# A minibinder against a Nitrospirota TIM barrel protein

The target is a xylose isomerase-like TIM barrel domain-containing protein from a Nitrospirota bacterium.

Target sequence, possibly a single domain: MVSPHVHVPYIKIGEYFSFIKENRINLEIYLSSNSLDSLRDNDIKELKKRLDYKPSLSLHAPFMDLSPGAVDNKIRNVTMERFSQVFEIAEILNPKVIVFHSGYEKWKYAKRVDIWLEESLEFKVDDGKTWF

Starting binder: MMTKEEAEAVLKVARILAKNGIPATIRADDYEIEVDPDDNGGAVLIIRDEDGNEETIRLIPDN

Structure prediction before any mutation:
Amino acid sequence: MVSPHVHVPYIKIGEYFSFIKENRINLEIYLSSNSLDSLRDNDIKELKKRLDYKPSLSLHAPFMDLSPGAVDNKIRNVTMERFSQVFEIAEILNPKVIVFHSGYEKWKYAKRVDIWLEESLEFKVDDGKTWF
Amino acid sequence: MMTKEEAEAVLKVARILAKNGIPATIRADDYEIEVDPDDNGGAVLIIRDEDGNEETIRLIPDN
Repeated sequence: MVSPHVHVPYIKIGEYFSFIKENRINLEIYLSSNSLDSLRDNDIKELKKRLDYKPSLSLHAPFMDLSPGAVDNKIRNVTMERFSQVFEIAEILNPKVIVFHSGYEKWKYAKRVDIWLEESLEFKVDDGKTWF
Repeated sequence: MMTKEEAEAVLKVARILAKNGIPATIRADDYEIEVDPDDNGGAVLIIRDEDGNEETIRLIPDN
């Protein structure tokens, strides 16, 4: 069964919270690098508590200036640190899907993301589960 | 091409966004749907599949 998710940046959830909750909106939560840097210890757990209508969730990883397939190993390492932050958040939110981009390409969470990441990181990203 | 079930679920969410004047992107399976509300409770929808094909639909208001 199809469950459409609305893409909402993490920092905008508060602004749209009444709309999101009243309409029981399913969310694809975008985690920009800046939002990841601004997170405090319990912010994600508090968000989970506020989403008490139990929406279907997905996450969208940061992508600006990041590339897991980059030739430059320092860019790959920074990219993987950002993805690790998203995986930590996924442990709390239990999303069904994590979406990744590399700027000009889109990846679905599924098997394609696993193959692409395997070149760089030997991660497996399936059903929103995290490997650390 | 979207199935009937996919299209109905997406349109339900798109109508809610349009009625509230909220531009957003909806993700459903392999489809990405941009919702661009107008000032009258309707919207323009741009539907993209994973191959980059686009289809544009006008969502007419309910009033």

Every structure here, and every verdict on whether binding rises, falls or holds, comes from computation rather than measurement.

## Helix 1, the strands and the tail

The first candidate carries L11I and is predicted to beat the starting binder on affinity. Neither leucine nor isoleucine at this position in helix 1 keeps in contact with the target, so the interface does not explain the gain. I11 is carried forward, and this candidate becomes the parent for the next swap.

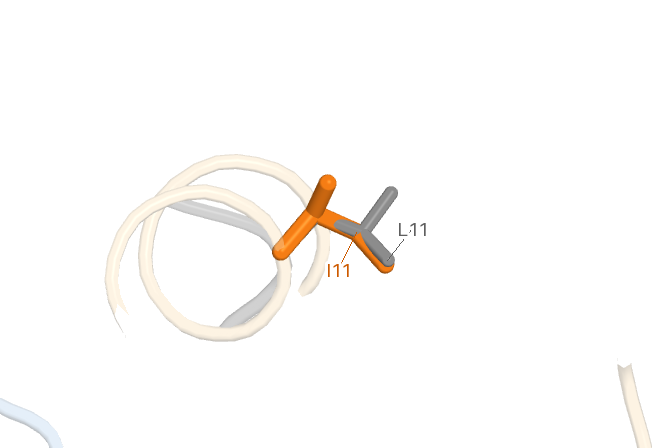
L11I, with the old side chain in gray and the new one in orange; target residues, blue in these close-ups, are too distant to appear here. Dashes in these pictures mark polar contacts in a single prediction; some don't hold up in repeat predictions, and the text doesn't count them.

With T56I, the modelled complex is about as tight as the parent's. The swap replaces a hydroxyl-bearing side chain in strand 4 with a hydrophobic one, but neither engages the target. The parent keeps T56.

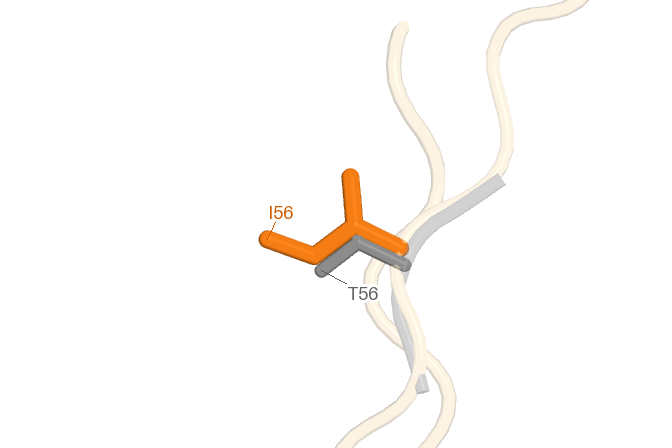
T56I, with no target residue near enough to draw.

A28L is predicted to bind the target more tightly. In strand 1, the binder's alanine rests against target P4 alone, whereas leucine reaches both P4 and V2. Binder A9, in helix 1, also picks up V2. The longer side chain probably fills out a hydrophobic cluster around these two nonpolar loop residues. L28 joins I11 in the new parent.

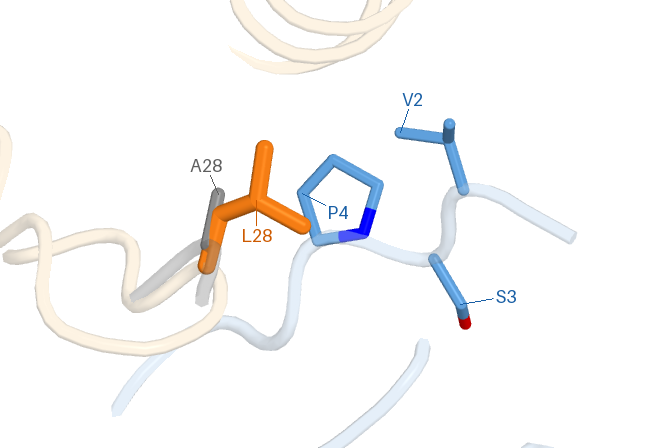
A28L with target V2, S3 and P4, the old binder superimposed on the new pose.

Against that parent, D62E ties on computed affinity. The swap lengthens an acidic side chain in the binder's C-terminal tail, where neither version finds a lasting partner on the target. D62 stays.

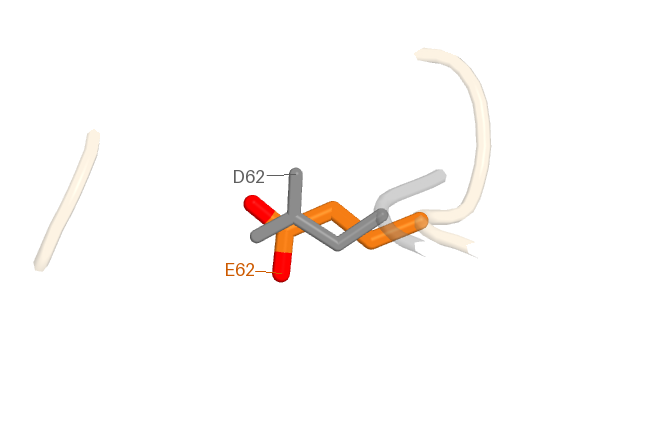
D62E, with no target residue within drawing range.

## Strand 2 and the helix face

The V35F candidate is expected to form a weaker complex than the parent. Neither side chain at this strand 2 position holds a contact with the target, yet the binder settles differently: its T25 now leans on target H7, while its V10 loses target P4. The bulky ring may disturb the binder's own packing and affect the interface indirectly. The swap is dropped.

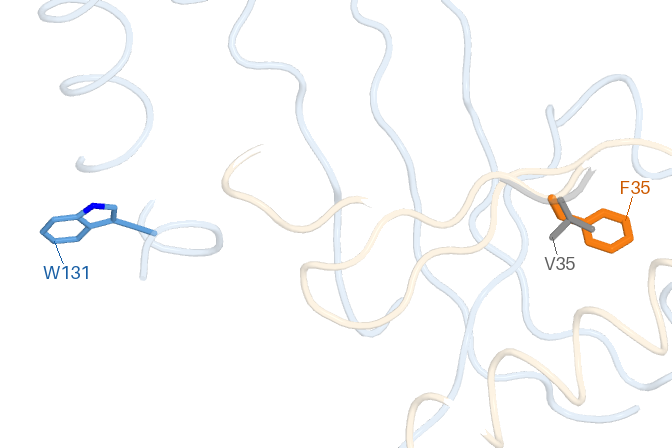
V35F, shown with target W131.

R15N is predicted to bind much as the parent does. It removes a positive charge from helix 1, but the arginine has no stable interaction with the target to lose and the asparagine adds none. R15 remains.

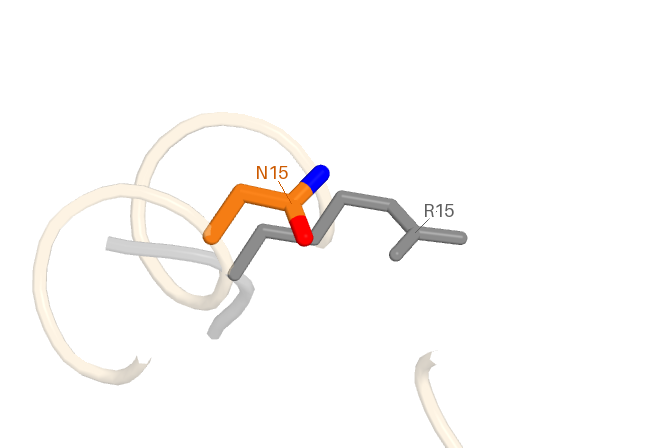
R15N, with no target residue close enough to show.

E6Q also draws level with the parent on modelled affinity. The binder's glutamate in helix 1 lies against target V2, which the glutamine only grazes. Elsewhere, binder L28 gains target S3 and binder V10 loses target P4. These small changes may offset one another, and the charge itself seems dispensable. The parent keeps E6.

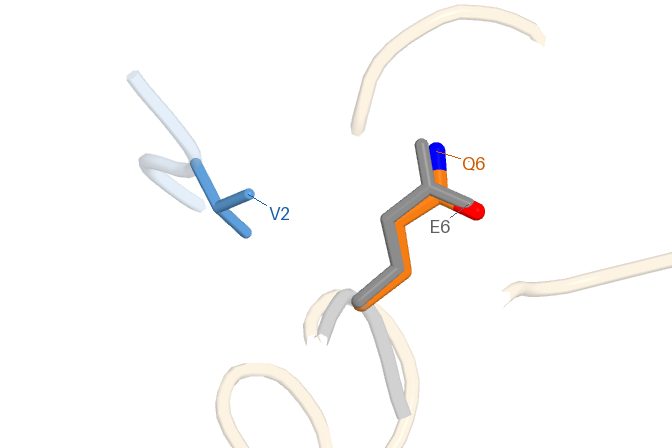
E6Q beside target V2.

With I16V, the complex is computed to be about as tight as before. Further along helix 1, valine meets target F19 and N23 just as isoleucine does. The binder moves somewhat, and its E32 forms a salt bridge with target K106. A slightly smaller branched hydrophobe appears to be enough for this patch, but with no gain, I16 stays.

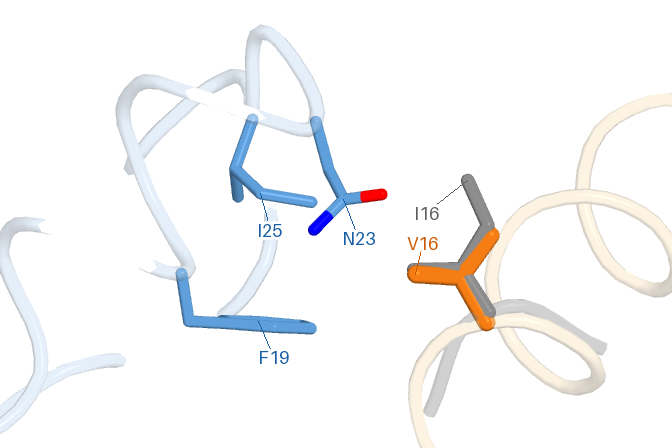
I16V with target F19, N23 and I25.

## Strand 1 and the helix beside it

A24I is predicted to bind far more loosely than the parent. The binder's alanine in strand 1 only brushes target V6, and with isoleucine the complex can no longer be modelled reliably, leaving no new contacts to interpret. Next door, binder T25 makes a backbone hydrogen bond with target H7, so a large side chain may keep the two strands from closing up. A24 is retained.

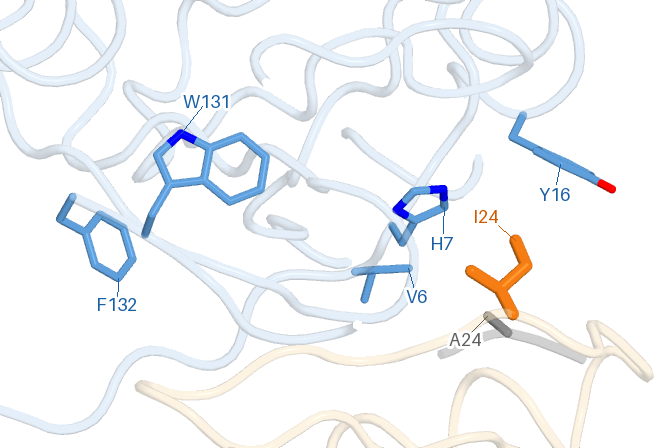
A24I with target V6, H7, Y16, W131 and F132.

E5Q matches the parent on predicted affinity. Near the start of the binder's helix 1, glutamate and glutamine both sit against target V2. A valine side chain offers nothing for a charge to pair with, so the contact probably relies on the carbon stem the two share. The swap is not kept.

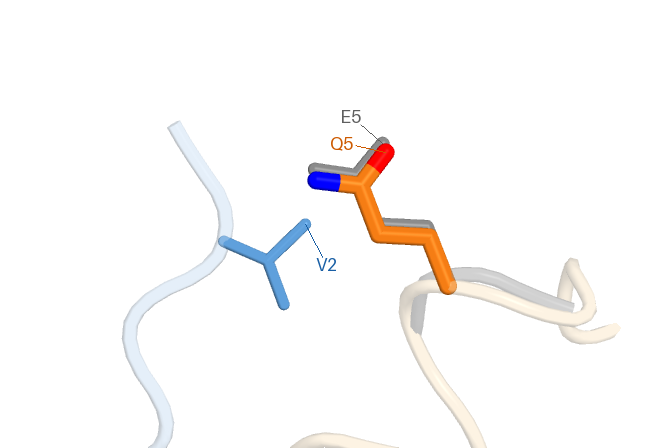
E5Q next to target V2.

The R27E complex is modelled as less tight than the parent's. The binder's arginine in strand 1 hydrogen-bonds through its backbone to target H5, lies across target E28 and V99, and forms a salt bridge with that E28. Glutamate keeps the backbone bond and still touches E28, but now sets one negative charge beside another and loses V99. The binder repositions, and a new salt bridge from E27 to target K106 apparently fails to compensate. R27 stays.

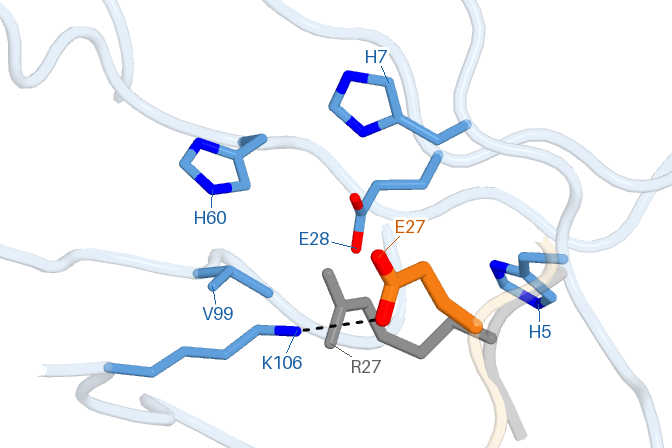
R27E with target H5, H7, E28, H60, V99 and K106.

I16F is expected to bind the target much more weakly. Phenylalanine still meets target F19 and N23, but binder R27 loses its contact with target V99. An aromatic ring might seem a natural partner for F19. Since valine is tolerated here, however, the likelier reading is that the site suits a compact side chain and the ring is too bulky. The parent is unchanged.

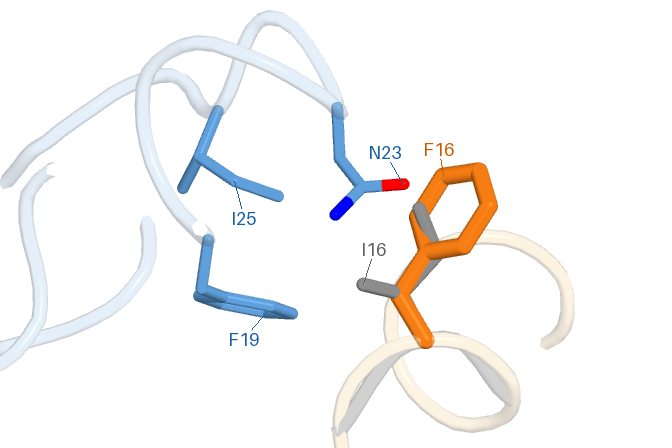
I16F with target F19, N23 and I25, the old binder overlaid on the new pose.

V10D loses heavily to the parent on computed affinity. The binder's valine in helix 1 is among the nonpolar residues surrounding target P4, and the aspartate candidate yields no trustworthy placement on the target. Burying a carboxylate against a proline ring is probably costly, and aspartate may also destabilize the helix. V10 is kept.

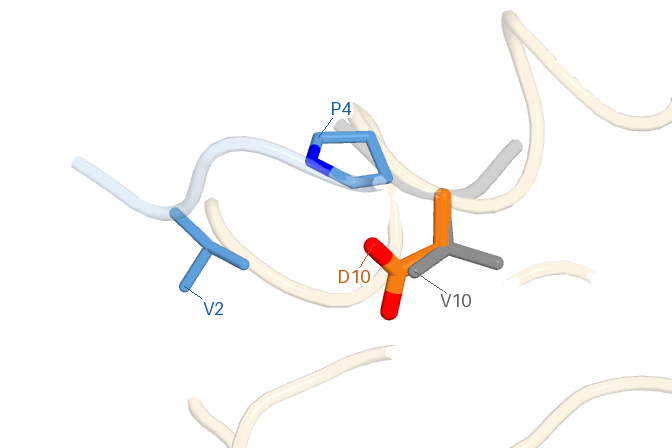
V10D with target V2 and P4.

## The paired strands and their surroundings

With E34Q, the predicted complex is about as tight as the parent's. Neither the acid nor the amide at this strand 2 position forms a persistent contact with the target, which fits the lack of effect. E34 remains.

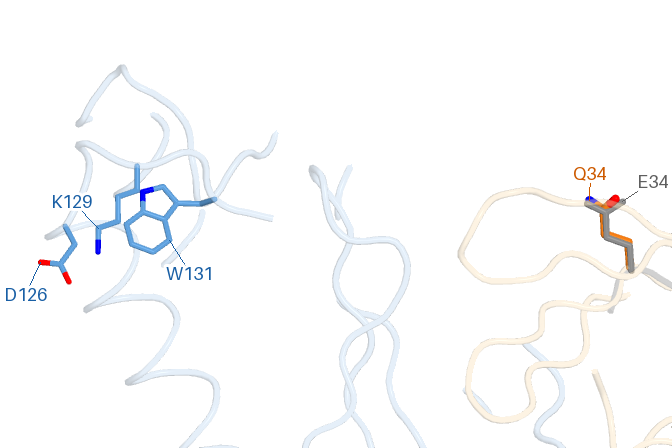
E34Q with target D126, K129 and W131.

A24V is predicted to bind far less tightly. Valine makes fuller contact with target V6 than the binder's alanine does. Binder D29 gains a backbone hydrogen bond to target K108 and binder D30 a salt bridge with it, while binder R27 comes close to the like charge of target K106. The added contacts do not rescue the candidate. As with isoleucine, a branched side chain probably crowds the strand pairing, and the swap is discarded.

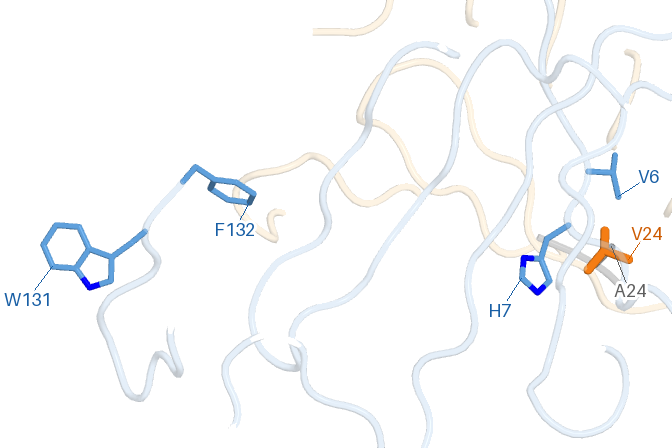
A24V with target V6, H7, W131 and F132.

R27Q falls below the parent on modelled affinity. Glutamine preserves the backbone hydrogen bond to target H5 but gives up the salt bridge and the packing against target E28 and V99. The binder also shifts, and its V10 comes off target P4. Because a neutral residue loses too, repulsion is unlikely to be the whole story for R27E: arginine's charge and reach seem to contribute in their own right. R27 stays.

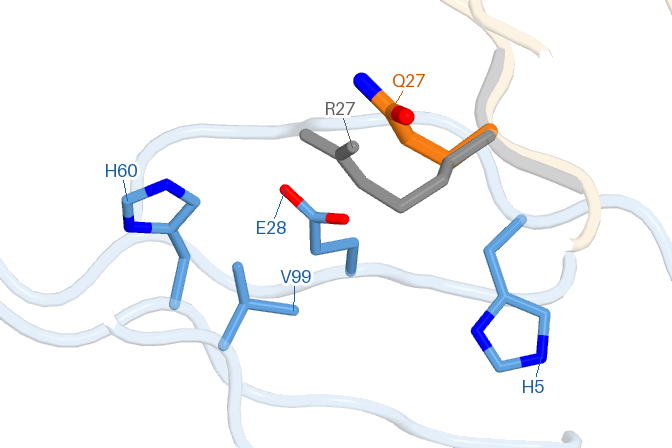
R27Q with target H5, E28, H60 and V99.

The I16D complex is computed to be weaker than the parent's. Aspartate still touches target F19 and N23, but it presents a charge to the phenyl ring where isoleucine offers a hydrophobic surface, and binder R27 again loses target V99. Taken with the valine and phenylalanine candidates, this suggests that the position needs both modest size and nonpolar character. I16 is retained.

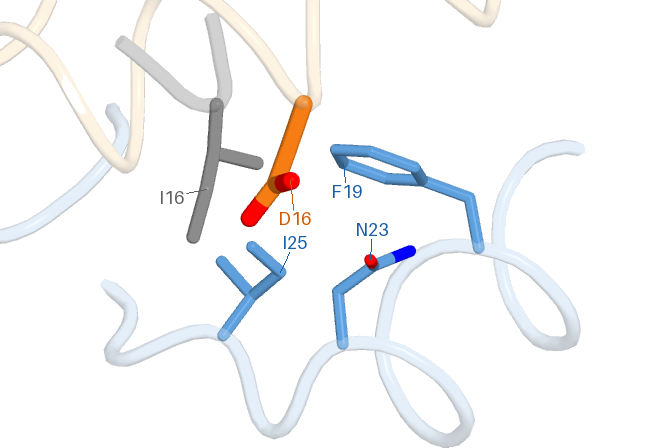
I16D with target F19, N23 and I25.

A24S is expected to bind more loosely, though the loss is smaller than with valine or isoleucine. In place of alanine's light touch on target V6, serine hydrogen-bonds to the backbone of target H7. As with A24V, binder D29 and D30 engage target K108, and binder R27 approaches the positive target K106. Even a hydroxyl may be too much for this space, or its new bond may not repay the cost of shedding water. A24 stays.

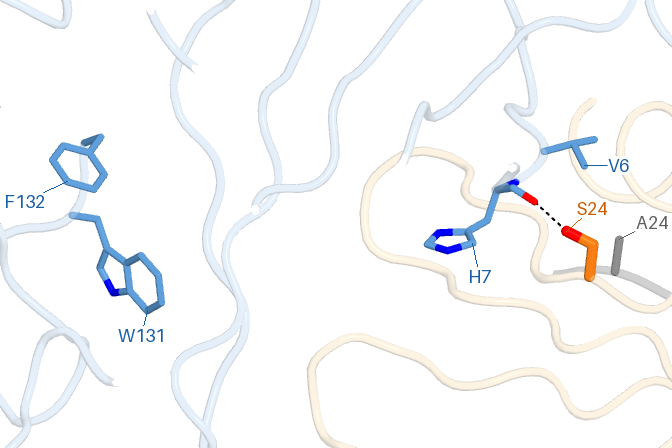
A24S with target V6, H7, W131 and F132.

V35A ties with the parent on predicted affinity. Like valine, alanine at this strand 2 position has no sustained contact with the target. Tolerance of a smaller residue supports the idea that bulk is the trouble with V35F. The swap is not carried forward.

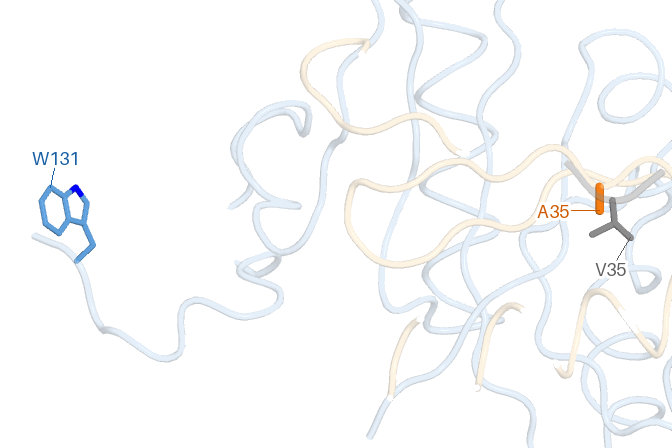
V35A, shown with target W131.

## What this target wants

The best design combines L11I and A28L. It is predicted to bind far better than the starting binder, and its interface is modelled with confidence.

Final binder: MMTKEEAEAVIKVARILAKNGIPATIRLDDYEIEVDPDDNGGAVLIIRDEDGNEETIRLIPDN

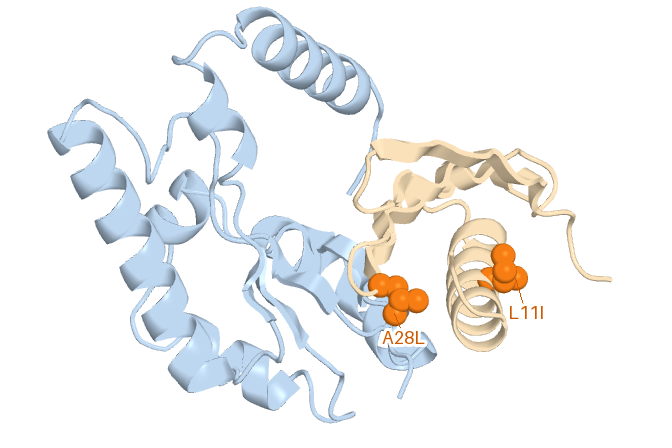
The whole final complex, with the target in pale blue, the binder in pale orange and the side chains that differ from the start as orange spheres.

The predictions favor a binder that wraps the target's V2 and P4 in nonpolar side chains. Binder A9, V10, V13, I26 and L28 do this, with leucine preferred to alanine at 28 and aspartate to be avoided at 10. At the rim, binder positions 5 and 6 each accept glutamate or glutamine. Isoleucine is favored over leucine at 11, for reasons the contacts do not reveal.

Along strand 1, the models favor backbone pairing of binder T25 and R27 with target H7 and H5. Position 27 does best as arginine, which reaches target E28 and V99, and worse as an acid or amide. Position 24 does best as alanine: serine lowers predicted affinity, and valine or isoleucine lowers it severely.

Binder I16, L17, N20 and I22 cover target F19, with I16 also meeting target N23 and I22 meeting target Y16. Here the predictions favor a compact aliphatic residue at 16, either isoleucine or valine, over a ring or a negative charge. They also argue against bulk at binder position 35, while the swaps tried at 15, 34, 56 and 62 make little difference. Extra salt bridges to target K106 or K108 appear only in candidates that tie or lose, so the computed outcomes favor a close hydrophobic fit and an uncrowded strand pairing over added peripheral contacts.